# Nanobody design review: a DUF6916 domain-containing protein

Target, from a Rugamonas DUF6916 domain-containing protein (possibly a single domain): MLPHAQAHTCAYFTALLNQHFQLPGSEGVVLQLIAAEPRGAALPGREAFSLLFSGPQPPLPQQIYTLRSEAAGTLEIFLVPVAGVGAAIHYEAVFS

Starting nanobody (VHH): EVQLVESGGGLVQAGGSLRLSCVASGIDIELNQVAWYRQPPGNERDWVATIYRDRTFYADSVKGRFTVSRDNAKNTLYLQMNSLEPEDTATYYCWDYDARIWGQGTLVTVSS

The predicted pose of the binder on its target:
Amino acid sequence: MLPHAQAHTCAYFTALLNQHFQLPGSEGVVLQLIAAEPRGAALPGREAFSLLFSGPQPPLPQQIYTLRSEAAGTLEIFLVPVAGVGAAIHYEAVFS
Amino acid sequence: EVQLVESGGGLVQAGGSLRLSCVASGIDIELNQVAWYRQPPGNERDWVATIYRDRTFYADSVKGRFTVSRDNAKNTLYLQMNSLEPEDTATYYCWDYDARIWGQGTLVTVSS
């Protein structure tokens, strides 16, 4: 069966690079997925990877956010602000 | 009761420096995401700087001139402001994202 239900893997997010995600609970805030990086497979059957998102100032507090995009639908994801780069704030999400 | 109290504001000449303090009570500032905001006369509050754990974030207009820090033993947030410009004139507030509370503010006036 070709995918109609997609596991959230590093490859899945690599295909979504540069896509924009909306935060419905934080109107006007849009995040862009700018990196998806594998971290190796520390456990059998489990993929470890990280995502990096870029968004506007000021930094959002660390918490679980609902993200929406046309390509990916709805995601529940824990984001941590990790750096300011120019006028942007970078956020990390770690999957393991 | 959670309370944030800012101090250290005053009149300073352009090019000068000031250090603002925000003393927190009722919360452990080390664990929270806390920020400085400022409200120029007749304008909206603007974000200035945020500290969370060992990470700091700055608005472009203050980057390189302002430094946010904290002293966990004193439960106090600081804003070191160097190379002050008249455009930095504002009431400065601290904000705690976890407690969702503002301080009362401290006025900084930068004269040319």
């Amino acid at each position: 069966m070709l995918p109609h239900a997609q596991a959230h893997t590093c490859a899945y997010f690599t295909a979504l690079l540069n896509q924009h995600f909306q935060l419905p609970g934080s109107e006007g805030v849009v995040l862009q997925l700018i990196a998806a990086e594998p971290r190796g497979a520390a456990l059998p059957g489990r993929e470890a990877f990280s995502l990096l998102f870029s968004g506007p100032q000021p930094p959002l507090p660390q918490q679980i956010y609902t993200l929406r995009s046309e390509a990916a639908g709805t995601l529940e994801i824990f984001l941590v602000p990790v750096a300011g780069v120019g006028a942007a704030i970078h956020y990390e999400a770690v999957f393991s | 009761e959670v309370q944030l109290v800012e101090s250290g504001g005053g009149l300073v000449q352009a090019g000068g420096s000031l250090r603002l303090s925000c003393v927190a009570s009722g919360i452990d500032i080390e664990l929270n995401q806390v920020a400085w905001y400022r409200q120029p006369p007749g304008n909206e509050r603007d974000w200035v700087a945020t500290i969370y754990r060992d990470r700091t974030f700055y608005a472009d207009s203050v980057k390189g001139r302002f430094t946010v820090s904290r002293d966990n033993a004193k439960n106090t947030l600081y804003l070191q402001m160097n190379s002050l410009e008249p455009e930095d004139t504002a009431t400065y507030y601290c904000w705690d994202y976890d407690a969702r509370i503002w301080g009362q503010g401290t006025l900084v006036t930068v004269s040319s």

The site comprised a proline-rich target loop, Q57 to Q62, and a nearby patch around V80, P81, V82 and I89. Initially, binder Q33, W47, T50, Y52 and Y97 met the loop, while binder R55 and F57 reached the patch. Numbering runs sequentially along each chain and follows no antibody scheme.

Every structure and every gain, loss or tie described here was computed, not measured.

## 1. Y to E at position 97

Our model suggested that Y to E at position 97, in CDR3, greatly hindered recognition of the target. The tyrosine had rested against target P61, and the mutant could not be placed reliably. Aromatic rings stack well on proline, so a charged carboxylate was probably a poor substitute.

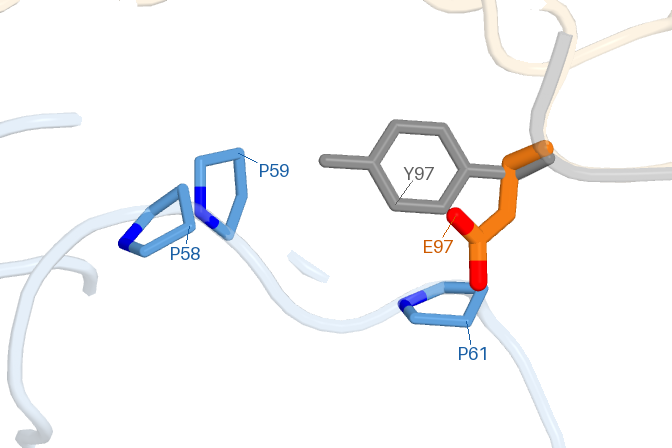
Y to E at position 97, overlaid on the earlier pose near target P58, P59 and P61, with the old side chain gray, the new one orange and target residues blue. Dashes in these pictures mark polar contacts in a single prediction; the text follows the consensus of the predictions, so the two can differ.

## 2. Y to V at position 52, Y to K at position 97

Versus the starting design, the mutant with Y to V at position 52 and Y to K at position 97 was probably a much weaker binder. No dependable pose emerged. Valine could not supply the hydrogen bond from binder Y52, in CDR2, to target Q62, and lysine offered P61 no ring. Either loss could have mattered.

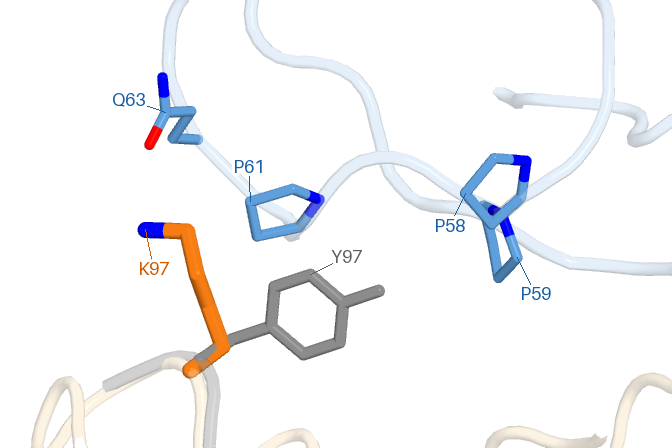
Y to K at position 97, overlaid on the earlier pose near target P58, P59, P61 and Q63.

## 3. R to S at position 55, Y to T at position 58

Following R to S at position 55 and Y to T at position 58, both in CDR2, the complex showed essentially unchanged predicted binding. Serine only grazed target V82, where arginine had packed, while binder Q33 gained a hydrogen bond to the target L60 backbone. Position 58 kept its hydrogen bond to target Q57, which used the binder's backbone and so needed no tyrosine. The starting design was retained.

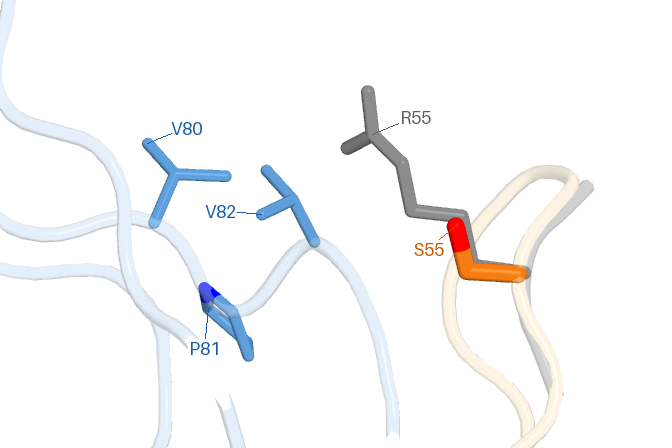
R to S at position 55, beside target V80, P81 and V82.

## 4. T to V at position 50, Y to I at position 97

Upon T to V at position 50 and Y to I at position 97, the complex was predicted to form far less readily. Binder T50, in CDR2, had lain against target P59, and Y97 against P61. Both replacements were hydrophobic, yet the pose became uncertain, suggesting that these prolines needed more than a greasy neighbor.

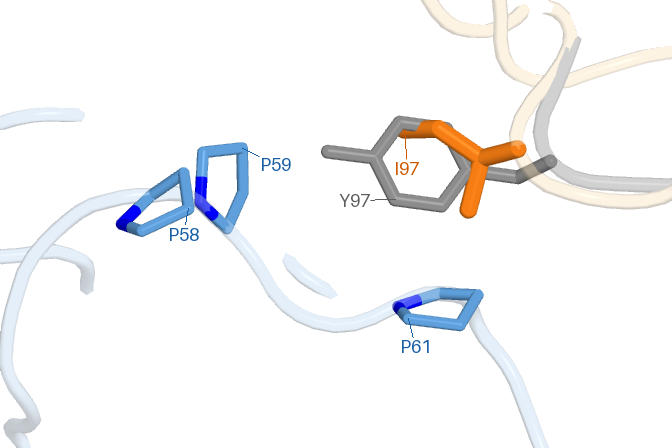
Y to I at position 97, overlaid on the earlier pose near target P58, P59 and P61.

## 5. Y to M at position 52

For the mutant with Y to M at position 52, we expected much stronger binding than the starting design's. Methionine gave up tyrosine's contact with target Q62 and settled among P59, P61 and P81, where its flexible, nonpolar chain plausibly fitted better. Binder Q33 took over contact with Q62, hydrogen bonding to its backbone. The gain came despite losing binder Y58's bond to target Q57 and binder D60's contact with target A87. This became the best design so far.

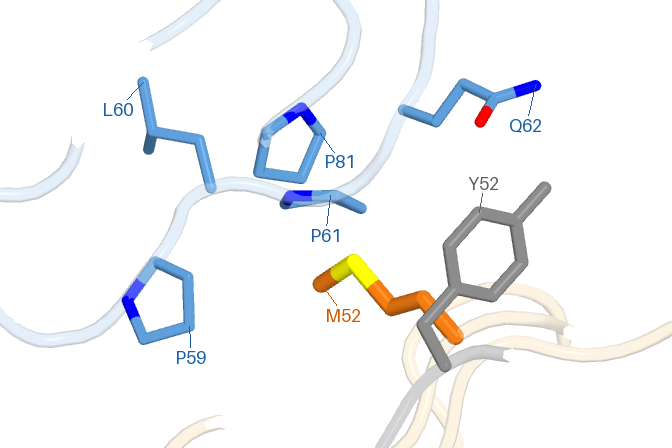
Y to M at position 52, among target P59, P61, Q62 and P81.

## 6. Q to F at position 33, V to L at position 34

Our model suggested that Q to F at position 33 with V to L at position 34, both in CDR1, severely hindered recognition. Phenylalanine still touched target P61 and Q62 but could not hydrogen bond to the Q62 backbone. That was a plausible cause, although position 34, which made no stable target contact with either residue, might have acted indirectly.

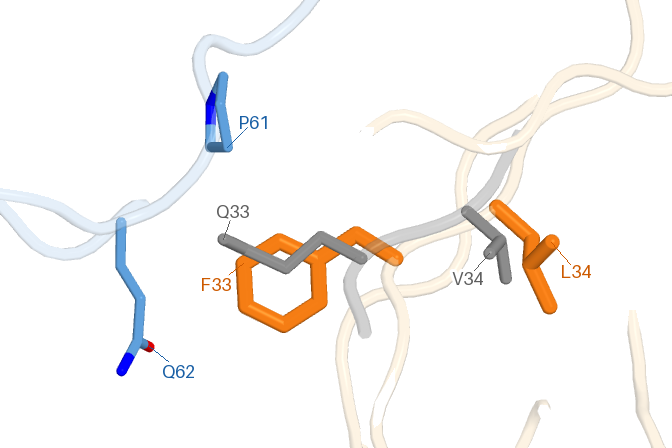
Q to F at position 33 and V to L at position 34, with target P61 and Q62.

## 7. M to F at position 52, R to L at position 55

Versus the best design so far, the mutant with M to F at position 52 and R to L at position 55 was probably the stronger binder. Phenylalanine traded target P59 and P61 for Q62 and V80 while keeping P81. Leucine gave V82 an uncharged, nonpolar partner. Binder Q33 moved its hydrogen bonding from Q62 to the backbones of target P59 and L60, and binder F57 exchanged P81 for G84. Both mutations were carried forward, their contributions unseparated.

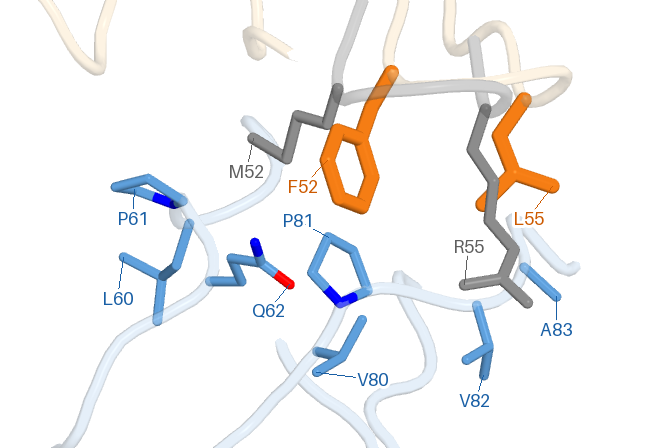
M to F at position 52 and R to L at position 55, with target Q62, V80, P81 and V82.

## 8. F to T at position 57

Following F to T at position 57, in CDR2, the complex showed impaired predicted binding. Threonine still reached target P59 and I89 but lost A83 and G84. Binder L55 picked up P81 and A83, apparently without making up for the missing ring.

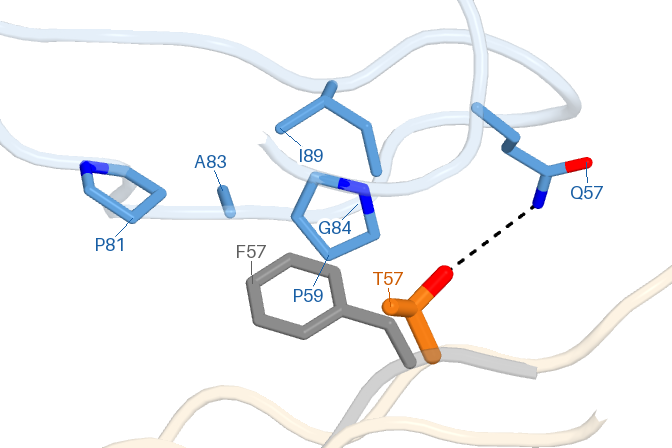
F to T at position 57, with target P59, A83, G84 and I89.

## 9. F to W at position 57, A to P at position 59

Upon F to W at position 57 and A to P at position 59, the complex was predicted to form more readily. Tryptophan kept target P59 and I89 and swapped A83 and G84 for P81, so its broad ring spanned prolines from both parts of the site. Binder position 59 only brushed target Q57 before and after, though proline may have stiffened CDR2. The pair entered the best design so far, with neither tested alone.

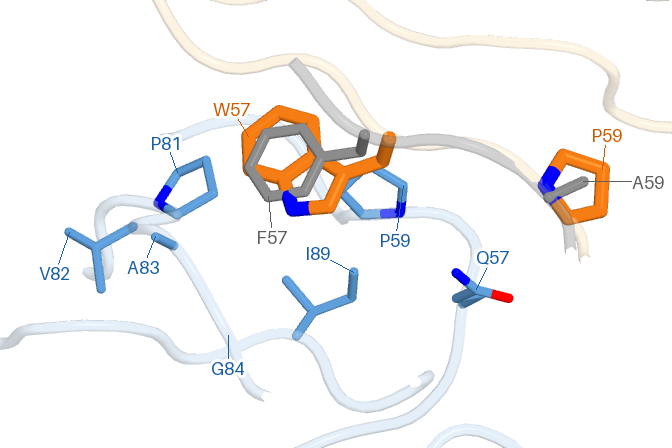
F to W at position 57 and A to P at position 59, with target Q57, P59, P81 and I89.

## 10. P to V at position 59, Y to F at position 97

For the mutant with P to V at position 59 and Y to F at position 97, we expected weaker binding than that of the best design so far. Valine still skimmed target Q57, and phenylalanine still met P61, so the contacts did not explain the decline. The binder may have missed proline's rigidity or tyrosine's hydroxyl.

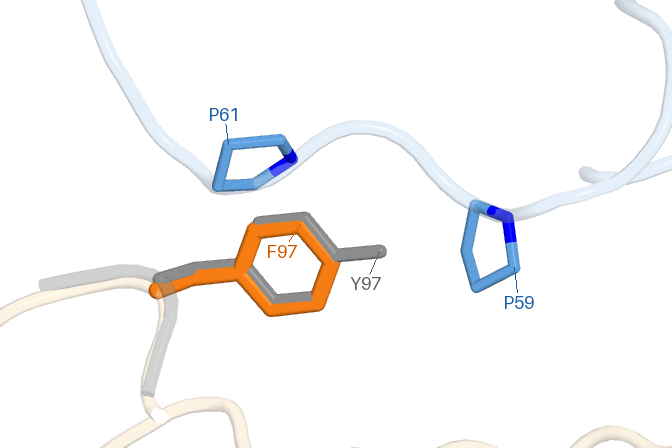
Y to F at position 97, beside target P59 and P61.

## 11. T to L at position 50, F to L at position 52

Our model suggested that T to L at position 50 with F to L at position 52 sharply hindered recognition. The mutant had no trustworthy pose. Leucine may have crowded target P59 where the smaller threonine had fitted, or covered Q62, V80 and P81 less well than phenylalanine.

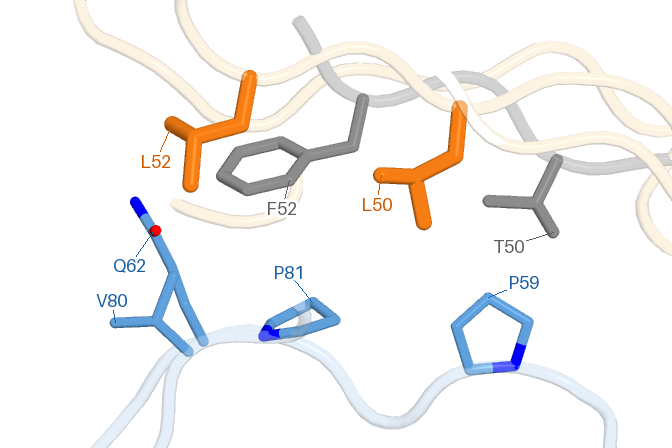
T to L at position 50 and F to L at position 52, with target P59, Q62, V80 and P81.

## 12. F to Y at position 52, Y to T at position 97

Versus the best design so far, the mutant with F to Y at position 52 and Y to T at position 97 was probably a far weaker binder. Tyrosine restored the hydrogen bond to target Q62 and kept P81 but lost V80. Threonine still touched P61, though with less surface to offer, and binder Q33 no longer packed there. The regained bond evidently did not offset the other changes.

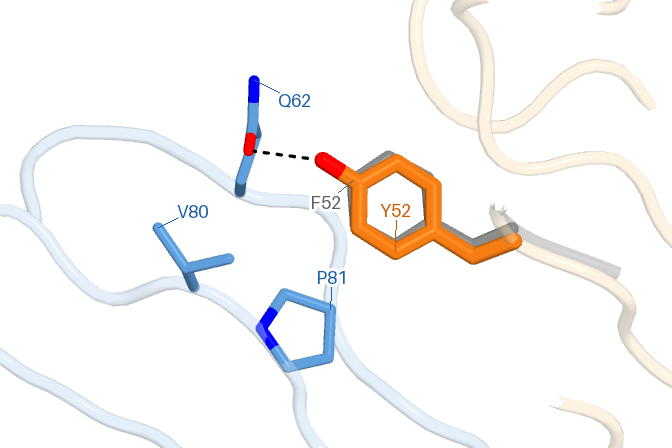
F to Y at position 52, with target Q62, V80 and P81.

## 13. W to T at position 57, P to Y at position 59

Following W to T at position 57 and P to Y at position 59, the complex showed badly impaired predicted binding. Its arrangement could not be settled. Removing the ring that spanned target P59, P81 and I89 echoed mutant 8, but the bulky tyrosine near target Q57 may also have contributed.

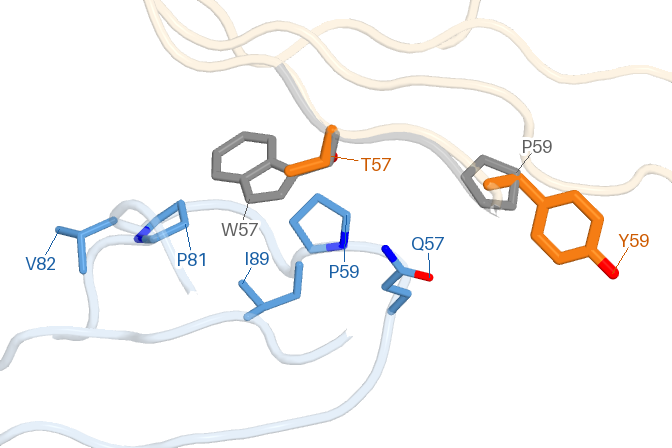
W to T at position 57 and P to Y at position 59, overlaid on the earlier pose near target Q57, P59, P81 and I89.

## 14. R to I at position 53, Y to L at position 97

Upon R to I at position 53 and Y to L at position 97, the complex was predicted to form much less readily. No reliable pose was found. Binder R53, in CDR2, had been only marginally in contact with target Q62 and V80, so losing the ring against P61 was the likelier, though unproven, cause.

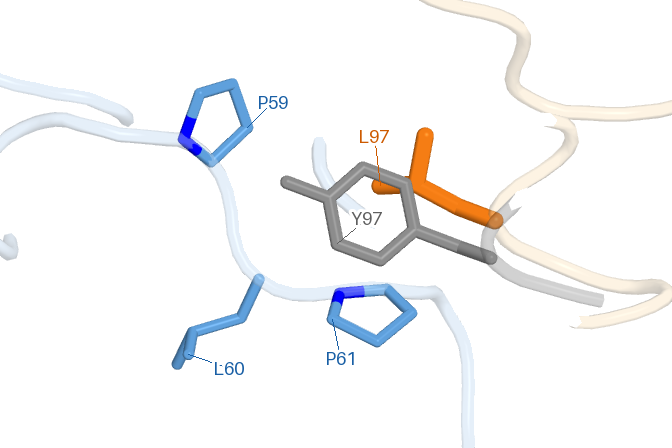
Y to L at position 97, near target P59, L60 and P61.

## 15. L to I at position 55

For the mutant with L to I at position 55, we expected binding on par with the best design so far. Both isomers covered target V82 and A83, suggesting that branching mattered little here. Binder W57 additionally reached V82, without evident benefit, and leucine stayed.

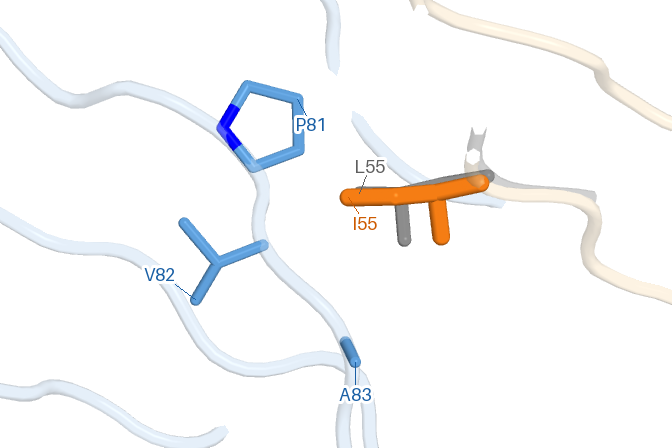
L to I at position 55, beside target P81, V82 and A83.

## 16. Q to E at position 33, Y to L at position 58

Our model suggested that Q to E at position 33 with Y to L at position 58 greatly hindered recognition. Glutamate kept contact with target P61 but lost the hydrogen bonds to the P59 and L60 backbones, probably because a carboxylate cannot donate to carbonyls as an amide can. Binder Y58's backbone bond to target Q57, which had reappeared since mutant 5, also vanished, so the blame could not be divided.

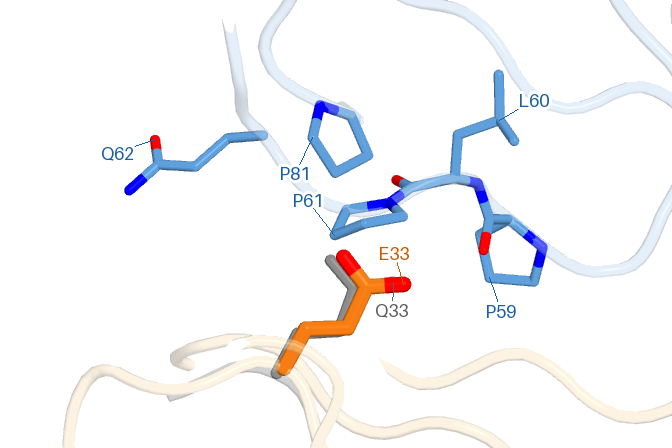
Q to E at position 33, with target P59, L60 and P61.

## 17. F to W at position 52

Versus the best design so far, the mutant with F to W at position 52 was probably the weaker binder. Tryptophan kept target Q62 and P81 but lost V80, and binder Q33 lost its bond to the target L60 backbone. The larger ring seemed to exceed the space available.

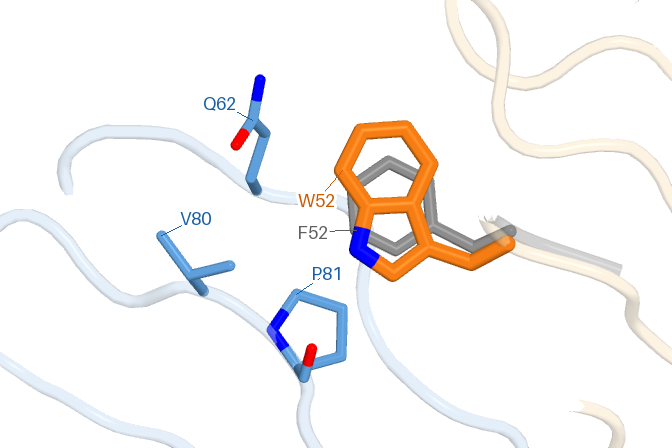
F to W at position 52, with target Q62, V80 and P81.

## 18. R to K at position 100

Following R to K at position 100, in CDR3, the complex showed about the same predicted binding. Arginine had only grazed target Q63, and lysine kept the charge but made no lasting contact. The position appeared peripheral, and arginine was retained.

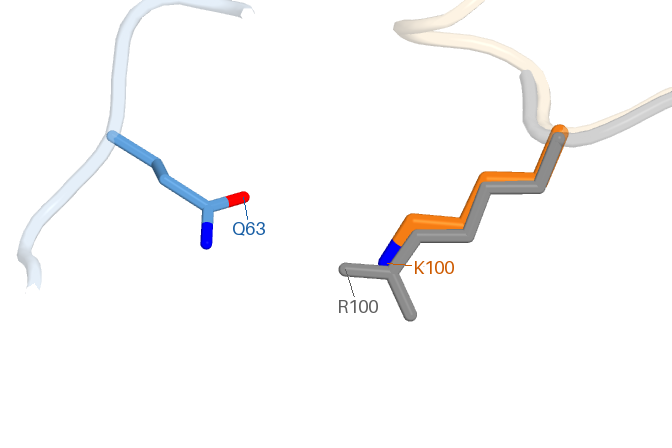
R to K at position 100, near target Q63.

## What the target wants from a binder

The best design overall was mutant 9, predicted to bind far better than the start through a confidently modelled interface. It carried Y to F at position 52, R to L at position 55, F to W at position 57 and A to P at position 59.

Final sequence: EVQLVESGGGLVQAGGSLRLSCVASGIDIELNQVAWYRQPPGNERDWVATIFRDLTWYPDSVKGRFTVSRDNAKNTLYLQMNSLEPEDTATYYCWDYDARIWGQGTLVTVSS

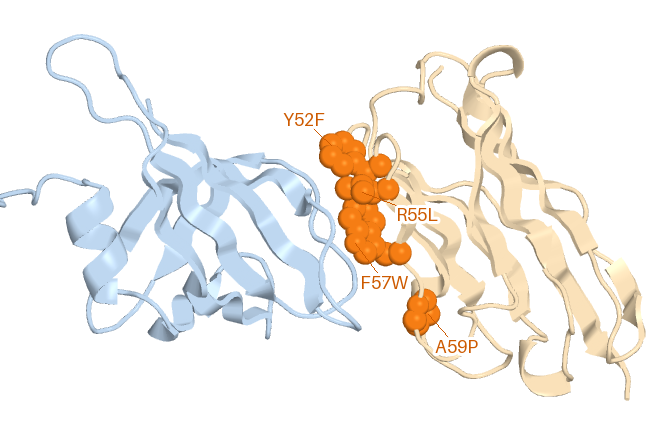
The whole final complex, with the target pale blue, the binder pale orange and side chains that differ from the start as orange spheres.

The predictions favored aromatic cover for the target's prolines. Binder Y97 lay against P61, and every mutant replacing it fared worse, although only glutamate was tested alone. Position 57 favored a large ring across target P59, P81 and I89. Position 52 favored a medium-to-large nonpolar side chain beside P81, with phenylalanine ahead of tryptophan, while leucine and isoleucine served equally at position 55 against V82 and A83.

The favored polar contacts were binder Q33's amide bonding to the target loop's backbone and binder Y58's backbone bonding to target Q57. Binder T50 and P59 were best left in place, on evidence from paired mutations only. Framework W47, against target Q57, P58 and P59, was never varied.

The predictions argued against charged or non-aromatic residues at position 97, a small residue at 57, excess bulk at 52 and, more tentatively, any side chain at 33 that cannot donate a hydrogen bond.